# Side-chain changes in a minibinder against a DUF2116 family Zn-ribbon protein

Target, a DUF2116 family Zn-ribbon domain-containing protein from Chitinophagaceae: MDMVNGNRYCRTCNKLLRGRTDKKYCDDQCRNSFNNQLRAERNTPVRNINNWLLKNRRILEQVFIQTKEVSVISRSRLEQMGFRFKYHTHSFTNKKGNTYYYCYEYGYLLLENNCCLIVKSRELEGTAGIL

Starting minibinder, 88 residues: DEEQIEKLFELMFDAFEDEMAEAARNGEDISELLKEFFSRVYNFVRRVFRRAARSGSSRFRRRLNERRRRNMARIARRARELKRKAAQ

Here is the predicted structure of the unmutated complex.
Amino acid sequence: MDMVNGNRYCRTCNKLLRGRTDKKYCDDQCRNSFNNQLRAERNTPVRNINNWLLKNRRILEQVFIQTKEVSVISRSRLEQMGFRFKYHTHSFTNKKGNTYYYCYEYGYLLLENNCCLIVKSRELEGTAGIL
Amino acid sequence: DEEQIEKLFELMFDAFEDEMAEAARNGEDISELLKEFFSRVYNFVRRVFRRAARSGSSRFRRRLNERRRRNMARIARRARELKRKAAQ
């Protein structure tokens, strides 16, 4: 509510507004600041999910490139590294029925012994991960 | 346990076959990819055999070596096929 006792106040800085009755801001800078704040608040959930996806991708990449063996790691070790199984960008099921879960180009296949096989997709953009 | 290791071994090769096919479609050099994968398989088998030698049977080691030979031959044939198709 930007009106108190018939007076109008800037939505950003709360200074008294003079002039047109439809004026909501002191100037363009105050308007832009308010709209930027609204946009930031609206985007917070998206940004948080994206941060988890990027963190997951980094963890999978680290496991994939660090080992001289096949990249197998326990679920509990991934969780200790901060991995969140809830967040992935997409999945792929091959013709043998095995399903891979990906955070961008790095992914995992769940094994029966509470381990994960870490994999890397080499598909060109435009085939995997398209909405 | 031994059965789970054998299942993992088959899944490793299945996942690599998919990766190799993807690389070939992208025009990537699958020869280097193959060398890296076979090196990783060697290291995995070596570690498994050290543990099996302490507590496992020679029958398990023989089965795993047979799986390794069969799957490596299959992957090598698939790699040659993918290279031939890319040259067309």

The site on the target comprised strands bearing Val72, Phe92, Asn94, Asn98, Tyr100, Leu109 and Leu111, loops bearing Glu69, Val70, Lys95, Lys96 and Glu112, and a helical segment with Arg122 and Glu123. The binder engaged it mainly through helix 1, with further contacts from the following loop and helix 2.

All structures and effects described here came from computation, and none was measured experimentally. Each candidate was compared with its parent, the best design at that point.

## Candidate 1: Glu19 to Gln

Changing Glu19 to Gln in binder helix 1 left the modelled interaction about as strong as before. Glu19 had rested against target Arg122 in a salt bridge, whereas the neutral amide only grazed target Val119 and Lys120. Binder Asp14 also lost its hydrogen bonds to target Asn94 and Asn98. New packing by binder Asp18, Ala23 and Asn26, against target Asn94, Arg122 and Glu123 respectively, may have offset these losses. The starting design remained the parent.

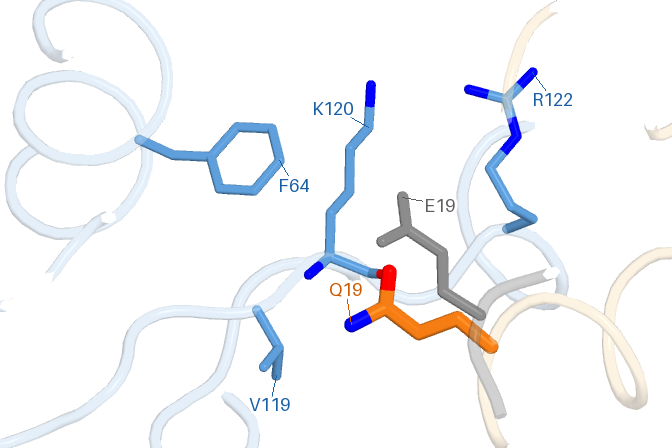
Binder Glu19 to Gln near target Val119, Lys120 and Arg122, with the old side chain in gray, the new one in orange and target residues in blue. Throughout, dashed lines are the polar contacts of just the one model drawn; the text follows the consensus of the predictions, so the two can differ.

## Candidate 2: Ala21 to Glu and Glu22 to Gln

Together, Ala21 to Glu and Glu22 to Gln in helix 1 were computed to be favorable. Position 21 had no stable contact with the target as either residue. Gln22, like the glutamate it replaced, hydrogen-bonded to the backbone of target Arg122 and lay against Arg122 and Glu123, but it no longer placed a negative charge beside Glu123. Relief of that repulsion was a plausible explanation, although this candidate did not separate the two changes. Both were carried forward.

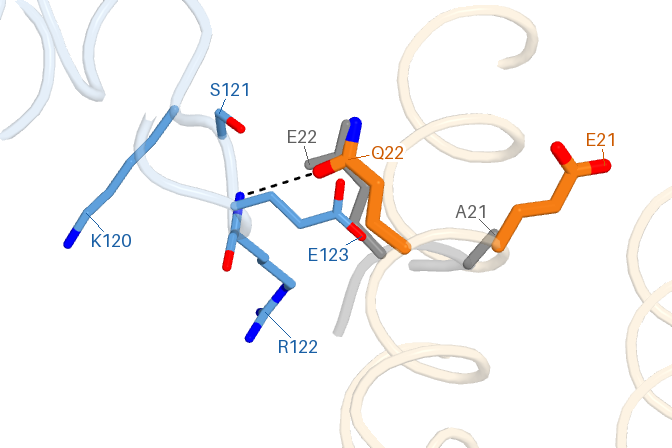
Binder Ala21 to Glu and Glu22 to Gln, with target Ser121, Arg122 and Glu123.

## Candidate 3: Leu11 to Glu

The modelled interaction became weaker when Leu11, in helix 1, was changed to Glu. The leucine had made a hydrophobic contact with target Leu109, and the glutamate lay against target Leu111 instead. Binder Asn43 also lost contact with target Glu69. A carboxylate gives up hydration when it sits among leucines, which probably made it a poor match for this strand surface. The change was discarded.

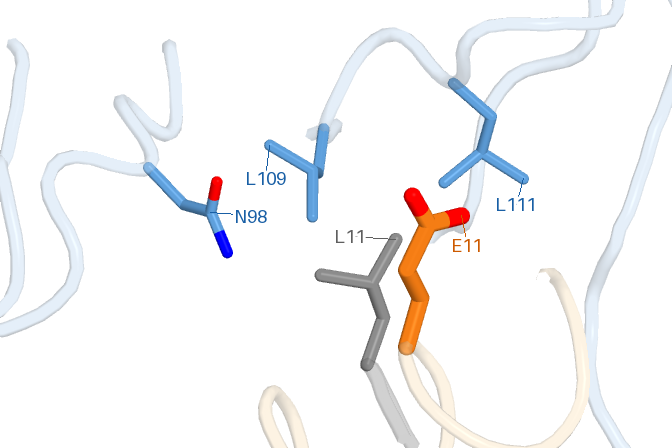
Binder Leu11 to Glu, with target Asn98, Leu109 and Leu111.

## Candidate 4: Lys7 to Leu, Leu11 to Ala and Gln22 to Glu

Combining Lys7 to Leu, Leu11 to Ala and Gln22 to Glu, all in helix 1, strengthened the modelled interaction. Position 7 exchanged a salt bridge with target Glu112 for packing against the same residue. The small Ala11 touched target Leu111 where leucine had touched Leu109, and binder Leu8 gained a contact with target Val70. The restored Glu22 added packing and a hydrogen bond with target Ser121, but brought back the negative charge near target Glu123.

The early turns of the helix may have fitted the target better with these nonpolar side chains, though no single change could be credited. This candidate became the parent.

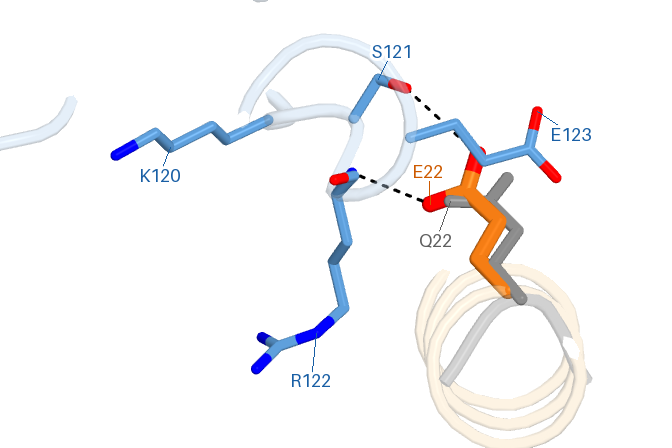
Binder Gln22 to Glu, with target Ser121, Arg122 and Glu123.

## Candidate 5: Glu22 to Asn

Glu22 to Asn was computed to be strongly unfavorable. The glutamate had extended along target Ser121, Arg122 and Glu123, hydrogen-bonding to Ser121 and to the Arg122 backbone. Asparagine made only a hydrogen bond to Glu123. Although it removed the charge repulsion, it is shorter by a methylene group and apparently could not reach the backbone or lie along this segment. The parent kept Glu22.

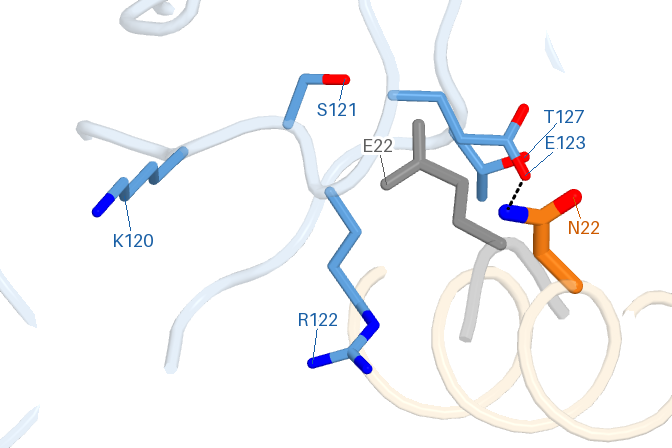
Binder Glu22 to Asn, with target Ser121, Arg122, Glu123 and Thr127.

## Candidate 6: Asp18 to Ser

With Asp18 changed to Ser in helix 1, the modelled interaction weakened. Aspartate had both hydrogen-bonded to and packed against target Asn94, while serine made only a glancing contact with target Phe92. The smaller side chain was probably too short to engage these strand residues, and a new contact between binder Leu8 and target Leu111 did not make up the difference. Asp18 was retained.

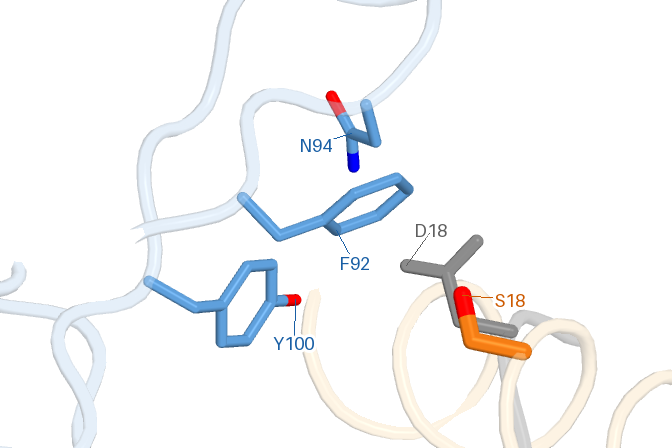
Binder Asp18 to Ser, with target Phe92, Asn94 and Tyr100.

## Candidate 7: Gln4 to Leu and Glu28 to Leu

The computed effect of Gln4 to Leu with Glu28 to Leu was unfavorable. Near the start of helix 1, Leu4 only brushed target Asn113, against which glutamine had packed. In the loop after that helix, Leu28 gave up the salt bridge to target Arg122 and settled against target Glu125 and Gly126.

Elsewhere, binder Glu36 paired with target Arg122 and binder Arg47 packed against target Glu69, while binder Leu8 and Asn43 lost their respective contacts with target Val70 and Glu69. Loss of the loop's acidic group may have contributed, but its share could not be separated from that of position 4. Neither change was kept.

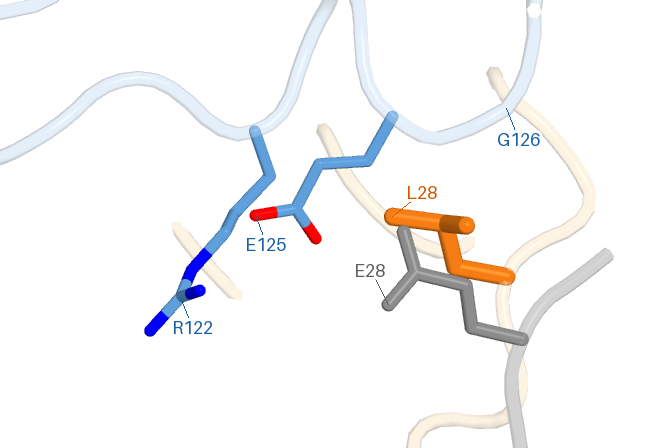
Binder Glu28 to Leu, with target Arg122, Glu125 and Gly126.

## Candidate 8: Leu7 to Arg and Leu8 to Ile

Leu7 to Arg and Leu8 to Ile, at adjacent positions in helix 1, were together computed to be neutral. Arg7 preserved the packing against target Glu112 and added a salt bridge to it. Ile8 occupied the same hydrophobic patch as leucine, formed by target Val70 and Val72. Either both changes mattered little or their effects cancelled, and the parent stayed as it was.

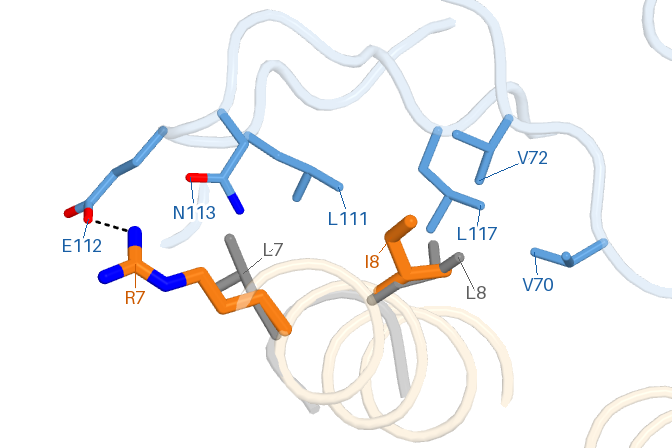
Binder Leu7 to Arg and Leu8 to Ile, with target Val70, Val72, Leu111 and Glu112.

## Candidate 9: Leu7 to Arg

On its own, Leu7 to Arg made the modelled interaction weaker. Arginine again added a salt bridge to the packing against target Glu112. However, binder Leu8 traded its contact with target Val70 for one with Leu111, and binder Glu22 lost its hydrogen bond to target Ser121. Ion pairs compete with hydration and often yield little net benefit, so this one may not have repaid the accompanying rearrangement. Leu7 stayed in the parent.

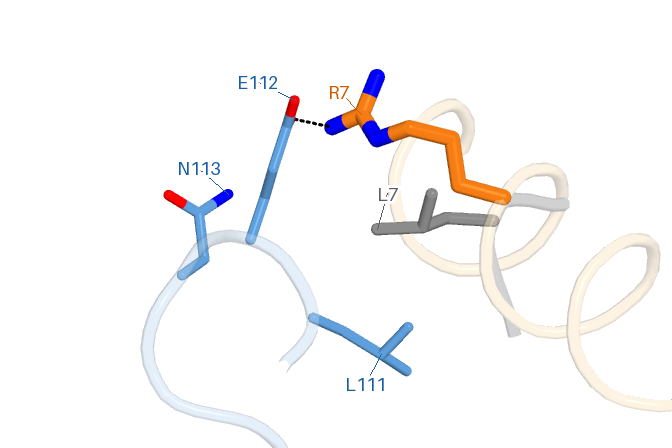
Binder Leu7 to Arg, with target Leu111, Glu112 and Asn113.

## Candidate 10: Ala11 to Glu

Changing Ala11 to Glu greatly weakened the modelled interaction. Alanine had sat against target Leu111, but the glutamate variant could not be placed reliably on the target, so its contacts were unknown. As with candidate 3, the likely difficulty was a charged group facing hydrophobic strand residues. The change was not adopted.

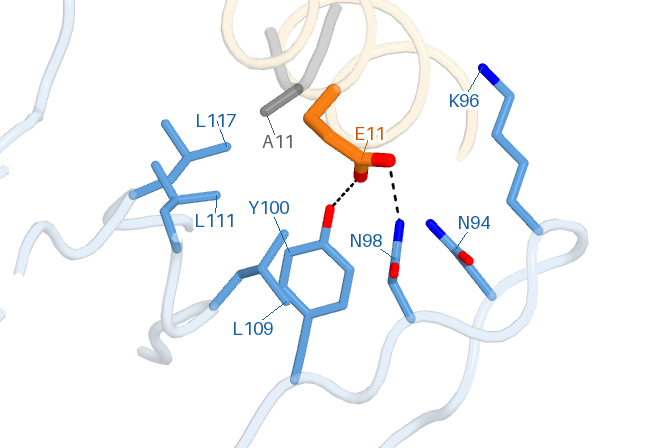
Binder Ala11 to Glu, with target Asn98, Tyr100, Leu109 and Leu111.

## Candidate 11: Glu22 to Gln

Made alone, Glu22 to Gln was computed to be favorable. Glutamine kept the hydrogen bond to the backbone of target Arg122 and the contact with Glu123, while losing the interactions with Ser121 and the packing against Arg122. The gain despite these losses suggested that removing the charge beside Glu123 mattered more. Unlike asparagine, glutamine did so without shortening the side chain. Gln22 passed into the new parent.

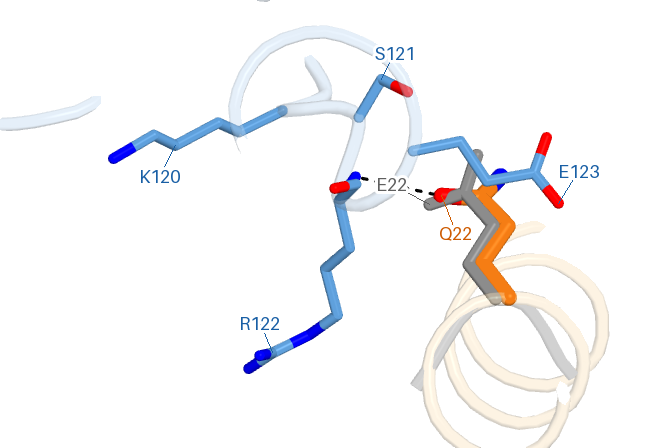
Binder Glu22 to Gln, with target Lys120, Ser121, Arg122 and Glu123.

## Candidate 12: Leu8 to Ile

The modelled interaction grew stronger with Leu8 to Ile as the only change. Both isomers contacted target Val70 and Val72, and the only new interaction was a salt bridge farther along the helix, between binder Glu21 and target Lys95. The β-branched side chain may have fitted the valines more closely, but the local contacts did not explain the gain. The result was consistent with Ile8 having offset Arg7 in candidate 8. Ile8 was carried forward.

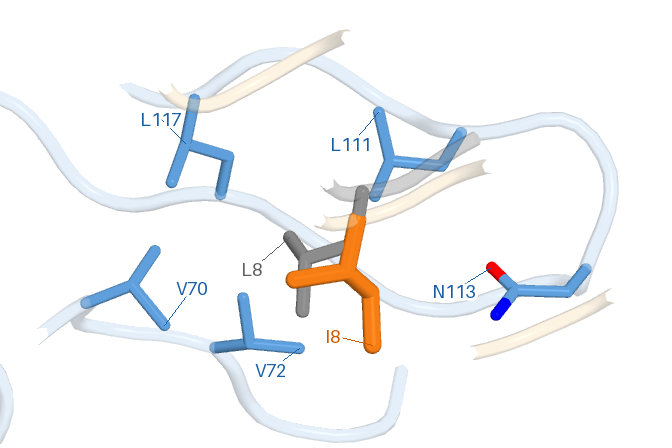
Binder Leu8 to Ile, with target Val70, Val72, Leu111 and Leu117.

## Candidate 13: Glu28 to Arg

Glu28 to Arg, a charge reversal in the binder loop, had a large unfavorable effect on the modelled interaction. The salt bridge to target Arg122 gave way to packing and a salt bridge with target Glu125. Binder Asp14 lost its hydrogen bonds to target Asn94, Asn98 and Tyr100. New contacts from binder Asp18, Gln22 and Asn26, to target Tyr100, Arg122 and the Glu123 backbone respectively, did not compensate.

Taken with candidate 7, this suggested that an acidic residue at position 28 helped to seat the binder against Arg122. The parent kept Glu28.

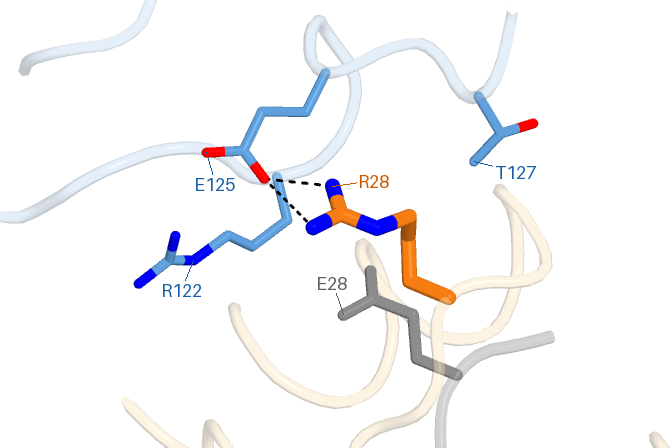
Binder Glu28 to Arg, with target Arg122, Glu125 and Thr127.

## Candidate 14: Asp18 to Gln

Asp18 to Gln made no appreciable difference to the modelled interaction. In place of the aspartate's contacts with target Asn94, the longer glutamine lay against target Phe92 and Tyr100 and hydrogen-bonded to Tyr102. Binder Ala15 gained a backbone hydrogen bond to target Tyr100, while binder Glu21 lost its salt bridge to target Lys95. Glutamine thus appeared to replace what it gave up, which serine had not done. The parent was unchanged.

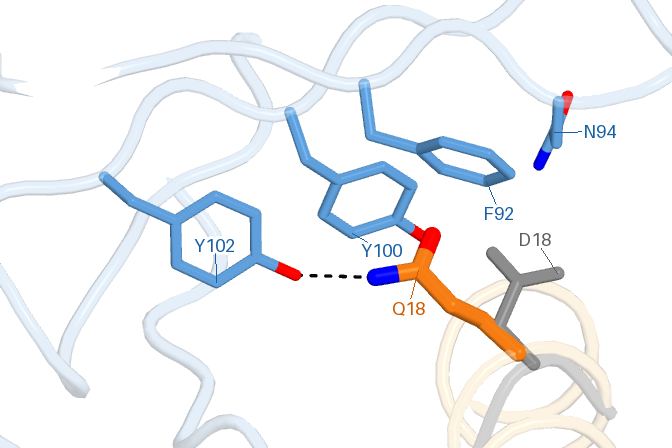
Binder Asp18 to Gln, with target Phe92, Asn94, Tyr100 and Tyr102.

## Candidate 15: Gln4 to Leu and Phe44 to Trp

Pairing Gln4 to Leu with Phe44 to Trp gave a weaker modelled interaction. Position 4 moved from target Asn113 to Cys115. In helix 2, Phe44 had touched both target Glu69 and Val70, whereas the bulkier tryptophan touched only Glu69. Binder Leu7, Ile8 and Glu21 also lost their respective contacts with target Asn113, Val70 and Lys95. Poorer packing around Val70 and Asn113 was a possible cause, though neither change was tested alone. Both were set aside.

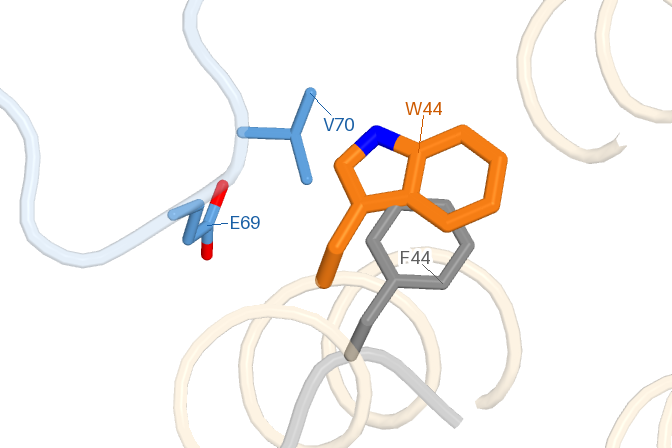
Binder Phe44 to Trp, with target Glu69 and Val70.

## Candidate 16: Gln4 to Leu, Ala11 to Glu and Phe44 to Trp

The combination of Gln4 to Leu, Ala11 to Glu and Phe44 to Trp was computed to be highly unfavorable. The binder shifted on the target. Where alanine had touched target Leu111, Glu11 contacted Leu109, hydrogen-bonded to Asn94, Asn98 and Tyr100, and formed a salt bridge with Lys96. Leu4 reached target Leu111 as well as Asn113, and Trp44 kept the phenylalanine's contacts with target Glu69 and Val70.

Binder Leu7 came away from target Glu112 and Asn113, Ile8 exchanged target Val70 for Leu111, and Gln22 gained a hydrogen bond to the target Glu123 backbone. The polar partners of Glu11 were those already served by binder Asp14 in the parent, so the new bonds may have added little to offset desolvation and disturbed packing. None of the changes was kept.

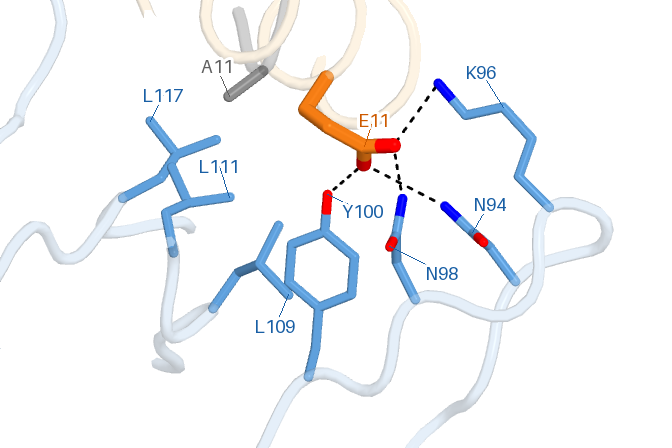
Binder Ala11 to Glu, with target Asn94, Lys96, Asn98, Tyr100 and Leu109.

## Final design and preferences of the target

The best design overall was candidate 12: DEEQIELIFEAMFDAFEDEMEQAARNGEDISELLKEFFSRVYNFVRRVFRRAARSGSSRFRRRLNERRRRNMARIARRARELKRKAAQ

It differed from the start by Lys7 to Leu, Leu8 to Ile, Leu11 to Ala, Ala21 to Glu and Glu22 to Gln. Its modelled interaction was much stronger than that of the starting design, and its interface was predicted with confidence.

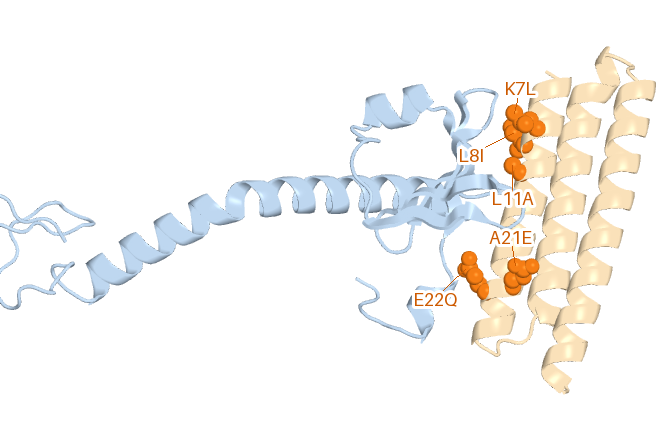
The final complex, with the target in pale blue, the binder in pale orange and the side chains that differ from the start as orange spheres.

The predictions favored a helix 1 that met the target with nonpolar side chains in its early turns and mostly polar ones farther along. Binder Leu7 lay against target Glu112 and Asn113, Ile8 against Val70 and Val72, and Ala11 against Leu111, although the benefit of alanine was never isolated. Position 18 accepted Asp or Gln, each able to reach the target strands. Position 22 did best with Gln, which was long enough to bond to the target Arg122 backbone and uncharged beside Glu123.

Around these positions, the favored design kept an acidic Glu28 opposite target Arg122 and Phe44 against target Glu69 and Val70. Binder Asp14, which was never varied, bonded to target Asn94, Lys96, Asn98 and Tyr100.

The predictions disfavored Glu at position 11 in every background tried, shorter side chains at 18 and 22, and Arg as a lone change at 7 or 28. Leu4, Leu28 and Trp44 were computed to be unfavorable in the combinations tried, but none was assessed alone. A new salt bridge was not in itself a sign of stronger predicted binding, which appeared to depend more on side-chain reach, nonpolar fit and avoiding a like charge beside target Glu123.